Tuning a nanobody against a desulfoferrodoxin iron-binding protein

The target is a bacterial protein containing a desulfoferrodoxin ferrous iron-binding domain, and the starting binder is a 113-residue nanobody (VHH).

Target sequence: MKRRGFLQTGLVAAGAALALPVRTFGADCADMAGGLYYTVESPGRWAAKAAGHAPNVSVRSGADGAILQVVTGHEMKPFEHYIIKHVVLNDRFRFVSETMFDPTSGKAPVSEFHVGNYRGKLYVLSVCNKHDTWLKEVDLT

Starting design: DVQLVESGGGLVQPGGSLRLSCAASESISSVRFIAWYRQGPGEQRELVAVILKSGSTDYADSVKGRFTISRDNAKNMVYLLMSNLRPEDTAVYYCNRNFGGPWGQGTQVTVSS

Co-folded model of the target and the binder:
């Protein structure tokens, strides 16, 4: 069947209406939440999973700048169902740092990231082996 | 809403031990995680220790090997056993289940000769 996941209405007129704001879909690239990655606000097909998968982030100041402390309140069943890693991305979605978890260690998926004097947005990812990638935005001002 | 009340703080000498208690108003057996935080004088609140529903734990680097978090679901209690205490462990200690509040009154720990 069938078309699913339907996208936008503007496609039909694209040929004649290029002067129109075609960016409507470009702006909607930020709507990847709920499909490519997931947030509490846009949990997509994982609506019942947000509380156990979205990373919890607290920010504090250390001697050498900002520190993120990250917790995902999720079980760590070795290789069946666990949090693979936490990842920090900058405001352009470029890699900053990651912590890989060993699900056999008996440790909770807790990480700490020293991000120095960074200001602006960071994106913290929590990646589950079954339930995809979850994102929390943090703004360091 | 599970309410958490901290207790067990006090004055202790360097090298000493103290056990903090976190009493819950309801069953904690289904709570995904409970964590201890602390806030020293003029400092921001920092994560100290975490325990998951499964019993898995982790600790801030500054307290590894000295602090132990545990839970007793039958008593609806979470504990923080602090050993080999140092002056820099002086802080108000808080327990919380939801990362970021609301916060209780906390319990003061003072490590001083």

Residues are numbered sequentially along each chain, not by an antibody scheme. Every structure and every change in binding described here is a computed prediction, with no measurement to confirm it.

The nanobody sits on a patch of strands and loops. In CDR1, Arg32 lies against target Ala51, Gly52 and Gly73, and Phe33 against target Asn56 and Val71. CDR2 follows the target's Gly106 to Val110 stretch, while Phe99 in CDR3 covers target Asn56, Val57, Ser58 and Val71. From the framework, Gln44 and Leu47 hydrogen-bond to target Ser61 and Gln69, respectively, and Glu46 forms a salt bridge with target Arg60.

Each round mutates the template, meaning the best design so far, and is judged against it.

Round 1. Would Val50Ile in CDR2 compromise the binder's hold on the target? Prediction: unlikely; the hold probably stays about the same. Val50 rests on target Val110, whereas the slightly larger isoleucine only grazes Val71, Ala108 and Val110. Nearby CDR2 residues gain contact with target Glu75, but binder Phe33 loses its packing, so gains and losses may cancel. The template keeps valine.

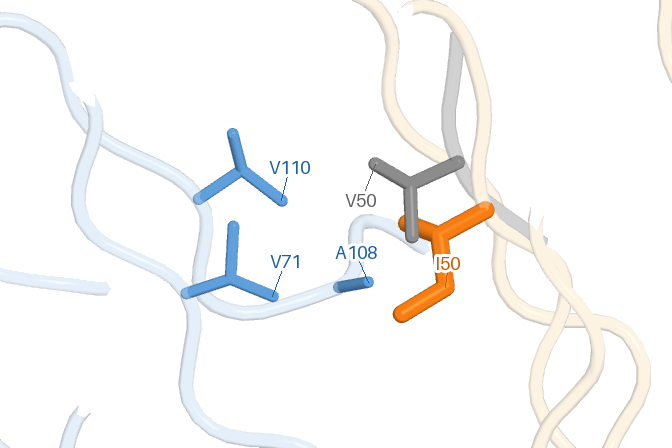
Val50Ile beside target Val71, Ala108 and Val110, with the old side chain in gray, the new one in orange and target residues in blue. Only one of the repeated predictions is pictured each time, with dashes for its possible hydrogen bonds; the text goes by what most predictions agree on, which may be fewer bonds.

Round 2. What is the verdict on Leu52Phe in CDR2? Prediction: detrimental. Leu52 sits against target Ala108, but with phenylalanine the binder cannot be placed reliably, so there are no new contacts to read. A rigid ring may be too bulky for this spot. Leucine stays.

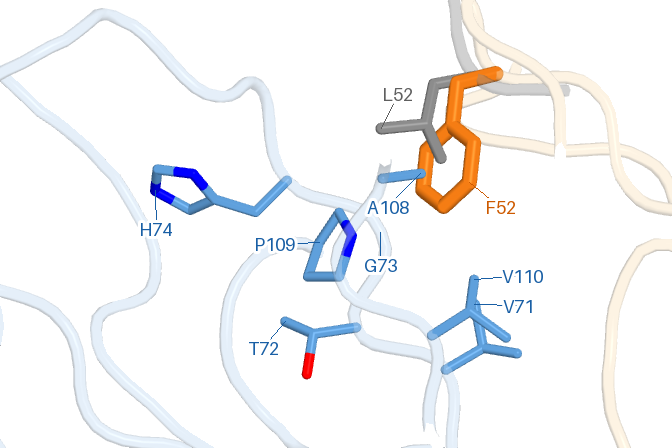
Leu52Phe with target Val71 to His74 and Ala108 to Val110.

Round 3. How does Phe99Lys in CDR3 compare with the template? Prediction: it probably matches it. Phenylalanine covers target Asn56, Val57, Ser58 and Val71, while lysine only brushes Asn56 to Ser58. Binder Leu47 picks up the contact with Val71, which may compensate. The ring appears dispensable, but lysine is not adopted.

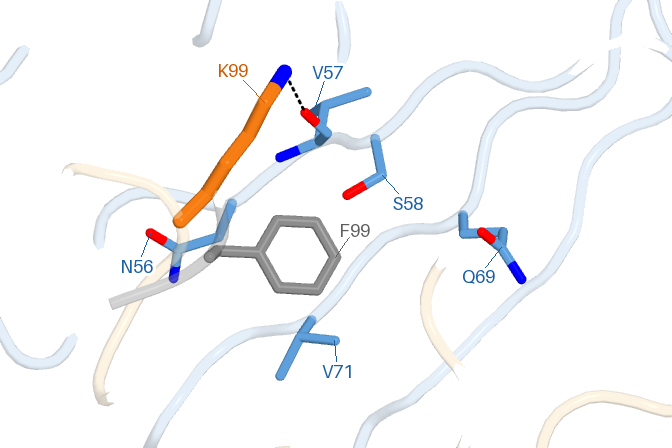
Phe99Lys beside target Asn56, Val57, Ser58, Gln69 and Val71.

Round 4. Would Phe99Leu weaken the hold? Prediction: unlikely; the hold would probably tighten. Leucine stays snug against target Asn56, Val57 and Ser58, though it falls short of Val71. A compact nonpolar side chain may suit this strand surface better than either a ring or a long, charged lysine. Leu99 enters the template.

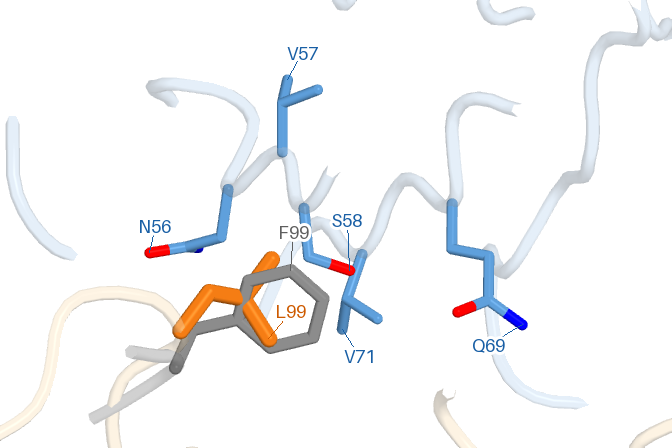
Phe99Leu beside target Asn56, Val57, Ser58, Gln69 and Val71.

Round 5. What is the verdict on Leu52Trp? Prediction: strongly detrimental. Leucine's contact with target Ala108 gives way to a complex with no dependable arrangement. Tryptophan is larger still than phenylalanine, which supports the inference that room here is limited. The template is unchanged.

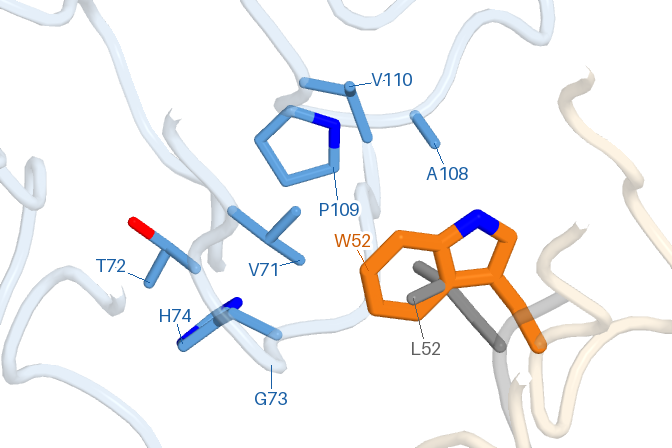
Leu52Trp with target Val71 to His74 and Ala108 to Val110.

Round 6. How does Ser56Tyr in CDR2 fare against the template? Prediction: it probably underperforms. Serine hydrogen-bonds to the backbone of target Gly106 and touches Ala108. Tyrosine instead bonds to the backbone at Met76 and Pro103 and leans on Met76, Gly106 and Lys107. These contacts look favorable and do not explain the decline, though accommodating the ring may carry a cost. Serine is kept.

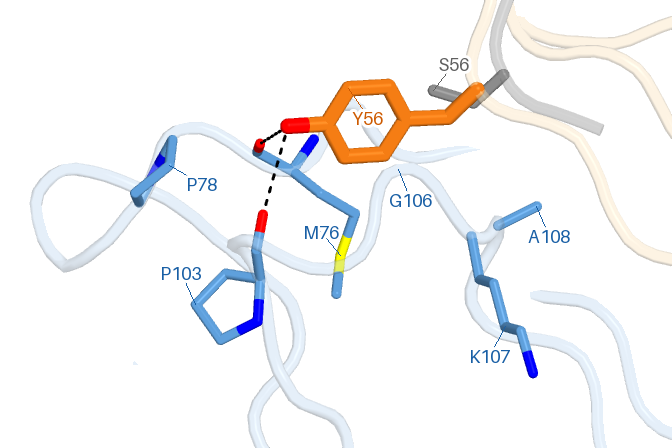
Ser56Tyr among target Met76, Pro78, Pro103 and Gly106 to Ala108.

Round 7. Would Arg32Tyr in CDR1 loosen the binder's grip? Prediction: unlikely; the grip probably stays about the same. Arginine lies along target Ala51, Gly52 and Gly73, whereas tyrosine meets Glu75 as the whole binder shifts. Binder Gln44 trades its backbone bond at target Ser61 for one at Val59. The new arrangement offers no clear advantage, so arginine remains.

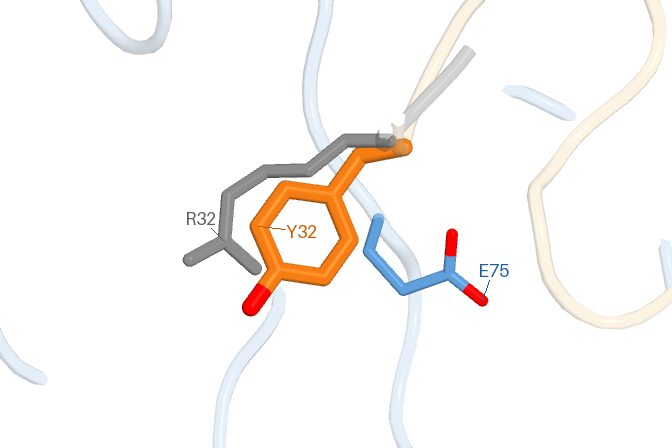
Arg32Tyr near target Glu75, with the old binder laid onto the new pose.

Round 8. What is the verdict on Asp58Asn in CDR2? Prediction: beneficial. Both side chains rest on target Val110, but asparagine adds a hydrogen bond to the backbone of Ala108. Its amide can donate a bond where a charged aspartate cannot, and it removes a charge beside a nonpolar valine; either could account for the gain. Asn58 is carried forward.

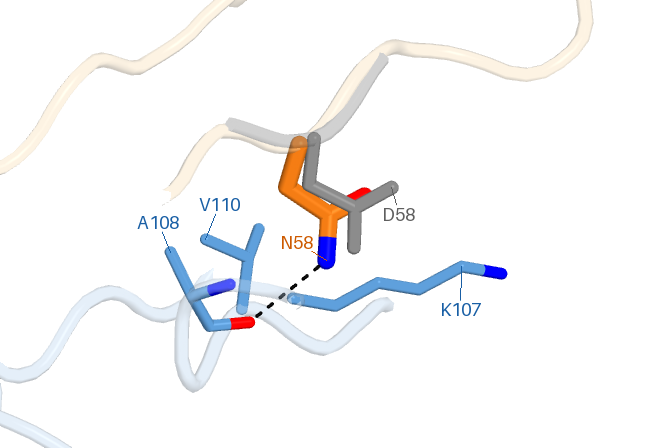
Asp58Asn beside target Lys107, Ala108 and Val110.

Round 9. How does Arg32Ser measure up to the template? Prediction: it probably outperforms it. Serine gives up arginine's packing against target Ala51 and Gly52, keeps Gly73, and hydrogen-bonds to the Ala51 backbone. Binder Leu52 now reaches Gly73, and Leu99 trades some strand packing for contact with Ala51 and a backbone bond to Asn56. The new bonds plausibly outweigh the lost packing. Ser32 joins the template.

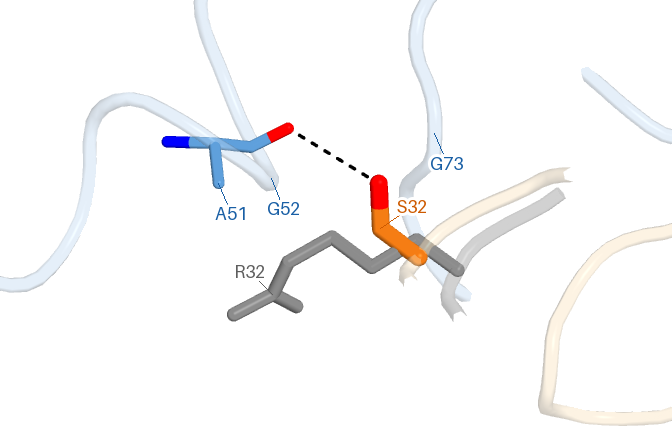
Arg32Ser beside target Ala51, Gly52 and Gly73.

Round 10. Would Ser32Ile compromise the hold? Prediction: yes, it likely would. Isoleucine has no hydroxyl to keep the bond to target Ala51, and it merely skims Gly73, His74 and Glu75. Binder Phe33 and Gln44 also lose contacts, and binder Asp61 approaches the like-charged target Glu112. The branched side chain seems to provide neither a bond nor a good fit. Serine stays.

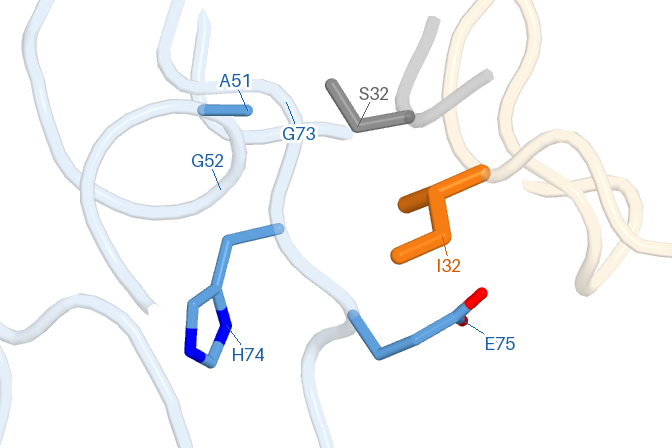
Ser32Ile beside target Ala51, Gly52 and Gly73 to Glu75.

Round 11. What is the verdict on combining Thr57Val in CDR2 with Asn98His and Gly100Tyr in CDR3? Prediction: strongly detrimental. Val57 keeps threonine's backbone bond to target Ala108. His98 loses asparagine's faint contact with target Ala51 and Asn56, and Tyr100 reaches target Lys136 where glycine only brushed Asn56. Replacing a flexible glycine might strain CDR3, but the contacts do not explain so large a drop, and no single mutation can be blamed. None is kept.

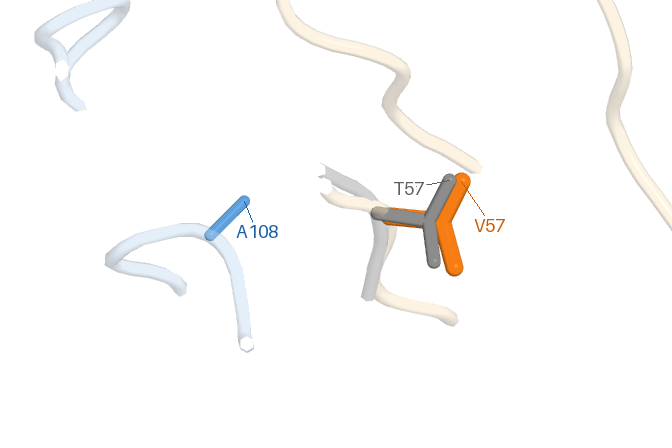
Thr57Val beside target Ala108.

Round 12. How does Leu52Phe compare now that the template carries Ser32, Asn58 and Leu99? Prediction: it probably underperforms by a wide margin. Leucine here touches both target Gly73 and Ala108, and phenylalanine again leaves the binder's position uncertain. The changes elsewhere do not seem to make room for a ring between these loops. Leucine is retained.

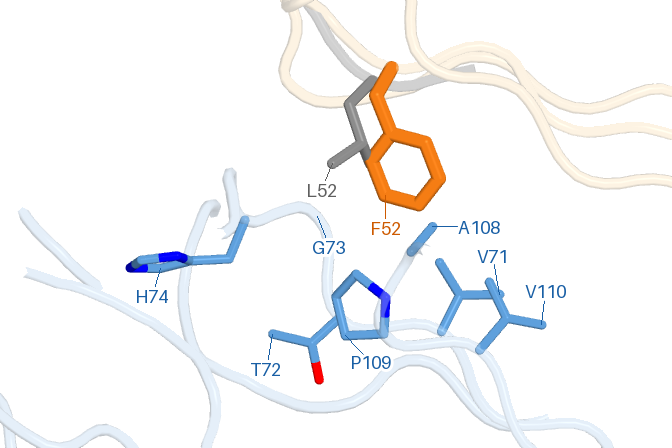
Leu52Phe shown with target Val71 to His74 and Ala108 to Val110.

Round 13. Would Val31Ser and Ser32Tyr in CDR1, together with Leu52Ile, weaken the hold? Prediction: unlikely; the hold would probably tighten. Position 31 has no lasting target contact before or after. Tyr32 gives up serine's hydrogen bond but spreads across target Ala51, Gly52 and Gly73, unlike in round 7. Ile52 keeps Ala108 and releases Gly73, while binder Leu99 settles back onto target Asn56 and Val57. A flat ring may suit the exposed glycine backbone, but the credit belongs to the set. All three enter the template.

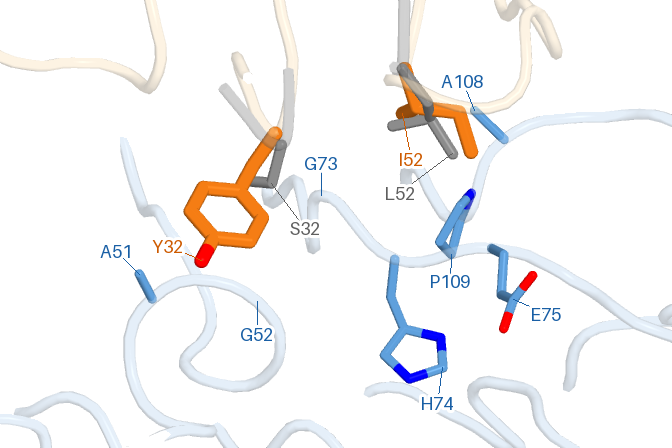
Leu52Ile and Ser32Tyr with target Ala51, Gly52, Gly73 to Glu75, Ala108 and Pro109.

Round 14. What is the verdict on Tyr32Ala, Ile52Leu and Ser54Asp together? Prediction: strongly detrimental. Of tyrosine's partners, alanine keeps only target Gly73. Leu52 touches target Ala108 as isoleucine does, and Asp54 presses against target Glu75, which serine only grazes. Binder Ser56 also loses its contacts with target Gly106 and Ala108. Reduced packing and repulsion between the two acids are plausible causes, though neither is isolated. The template stands.

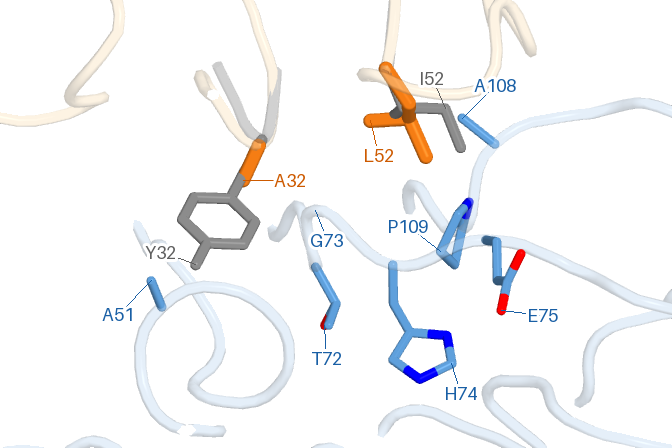
Ile52Leu and Tyr32Ala with target Ala51, Thr72 to Glu75, Ala108 and Pro109.

Round 15. How does Ser56Gly compare with the template? Prediction: it probably matches it. Glycine loses serine's bond to target Gly106 and has only slight contact with Gly106 and Ala108, while binder Ile52 gains Pro109. Taken with round 6, this suggests that being small matters more here than carrying a hydroxyl. Serine remains.

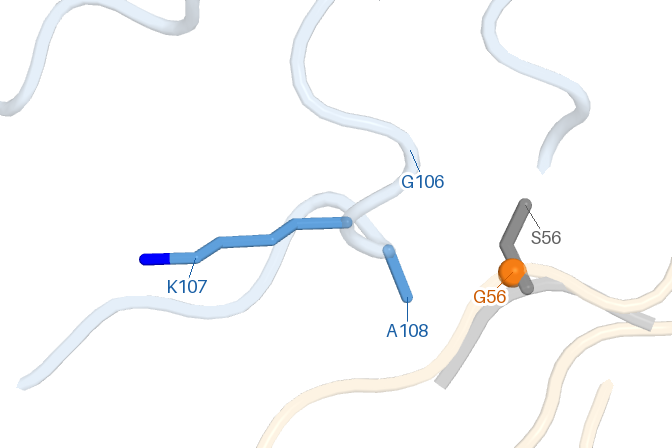
Ser56Gly beside target Gly106, Lys107 and Ala108.

The best design overall comes from round 13 and differs from the start by Val31Ser, Arg32Tyr, Leu52Ile, Asp58Asn and Phe99Leu. It is predicted to bind far better than the starting design, with a confidently modelled interface.

Final design: DVQLVESGGGLVQPGGSLRLSCAASESISSSYFIAWYRQGPGEQRELVAVIIKSGSTNYADSVKGRFTISRDNAKNMVYLLMSNLRPEDTAVYYCNRNLGGPWGQGTQVTVSS

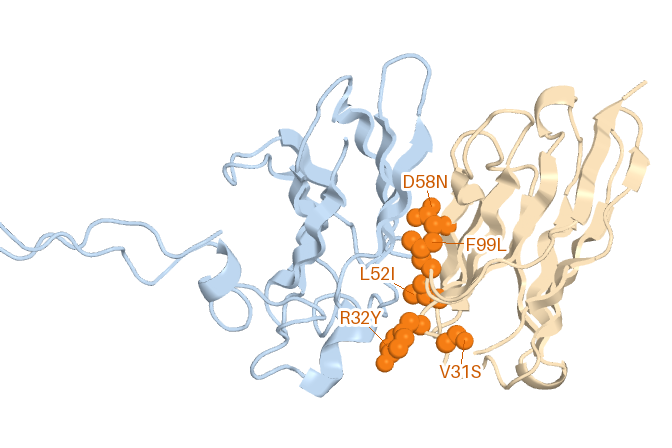
The whole final complex, with the target in pale blue, the binder in pale orange and the side chains that differ from the start as orange spheres.

What does this target want from a binder? Along its Gly106 to Val110 stretch, the predictions favor modest side chains and bonds to the backbone. That means valine or isoleucine at binder position 50, leucine or isoleucine at 52, serine or glycine at 56, and asparagine at 58, beside the backbone bond from Thr57 to target Ala108.

On the target's Asn56 to Ser58 strand, they favor a compact leucine at binder position 99. Near target Ala51 and Gly73, position 32 does well with a hydrogen-bonding serine, or with a tyrosine lying across the patch when accompanied by Ser31 and Ile52. Binder Phe33, Gln44, Glu46 and Leu47 also carry the interface, although no round tests alternatives to them.

The predictions argue most strongly against aromatic rings at binder position 52, and also against tyrosine at 56 and isoleucine at 32. An acid facing target Glu75 and bulkier residues at binder positions 98 and 100 deserve caution, though the evidence for both comes only from combined mutations.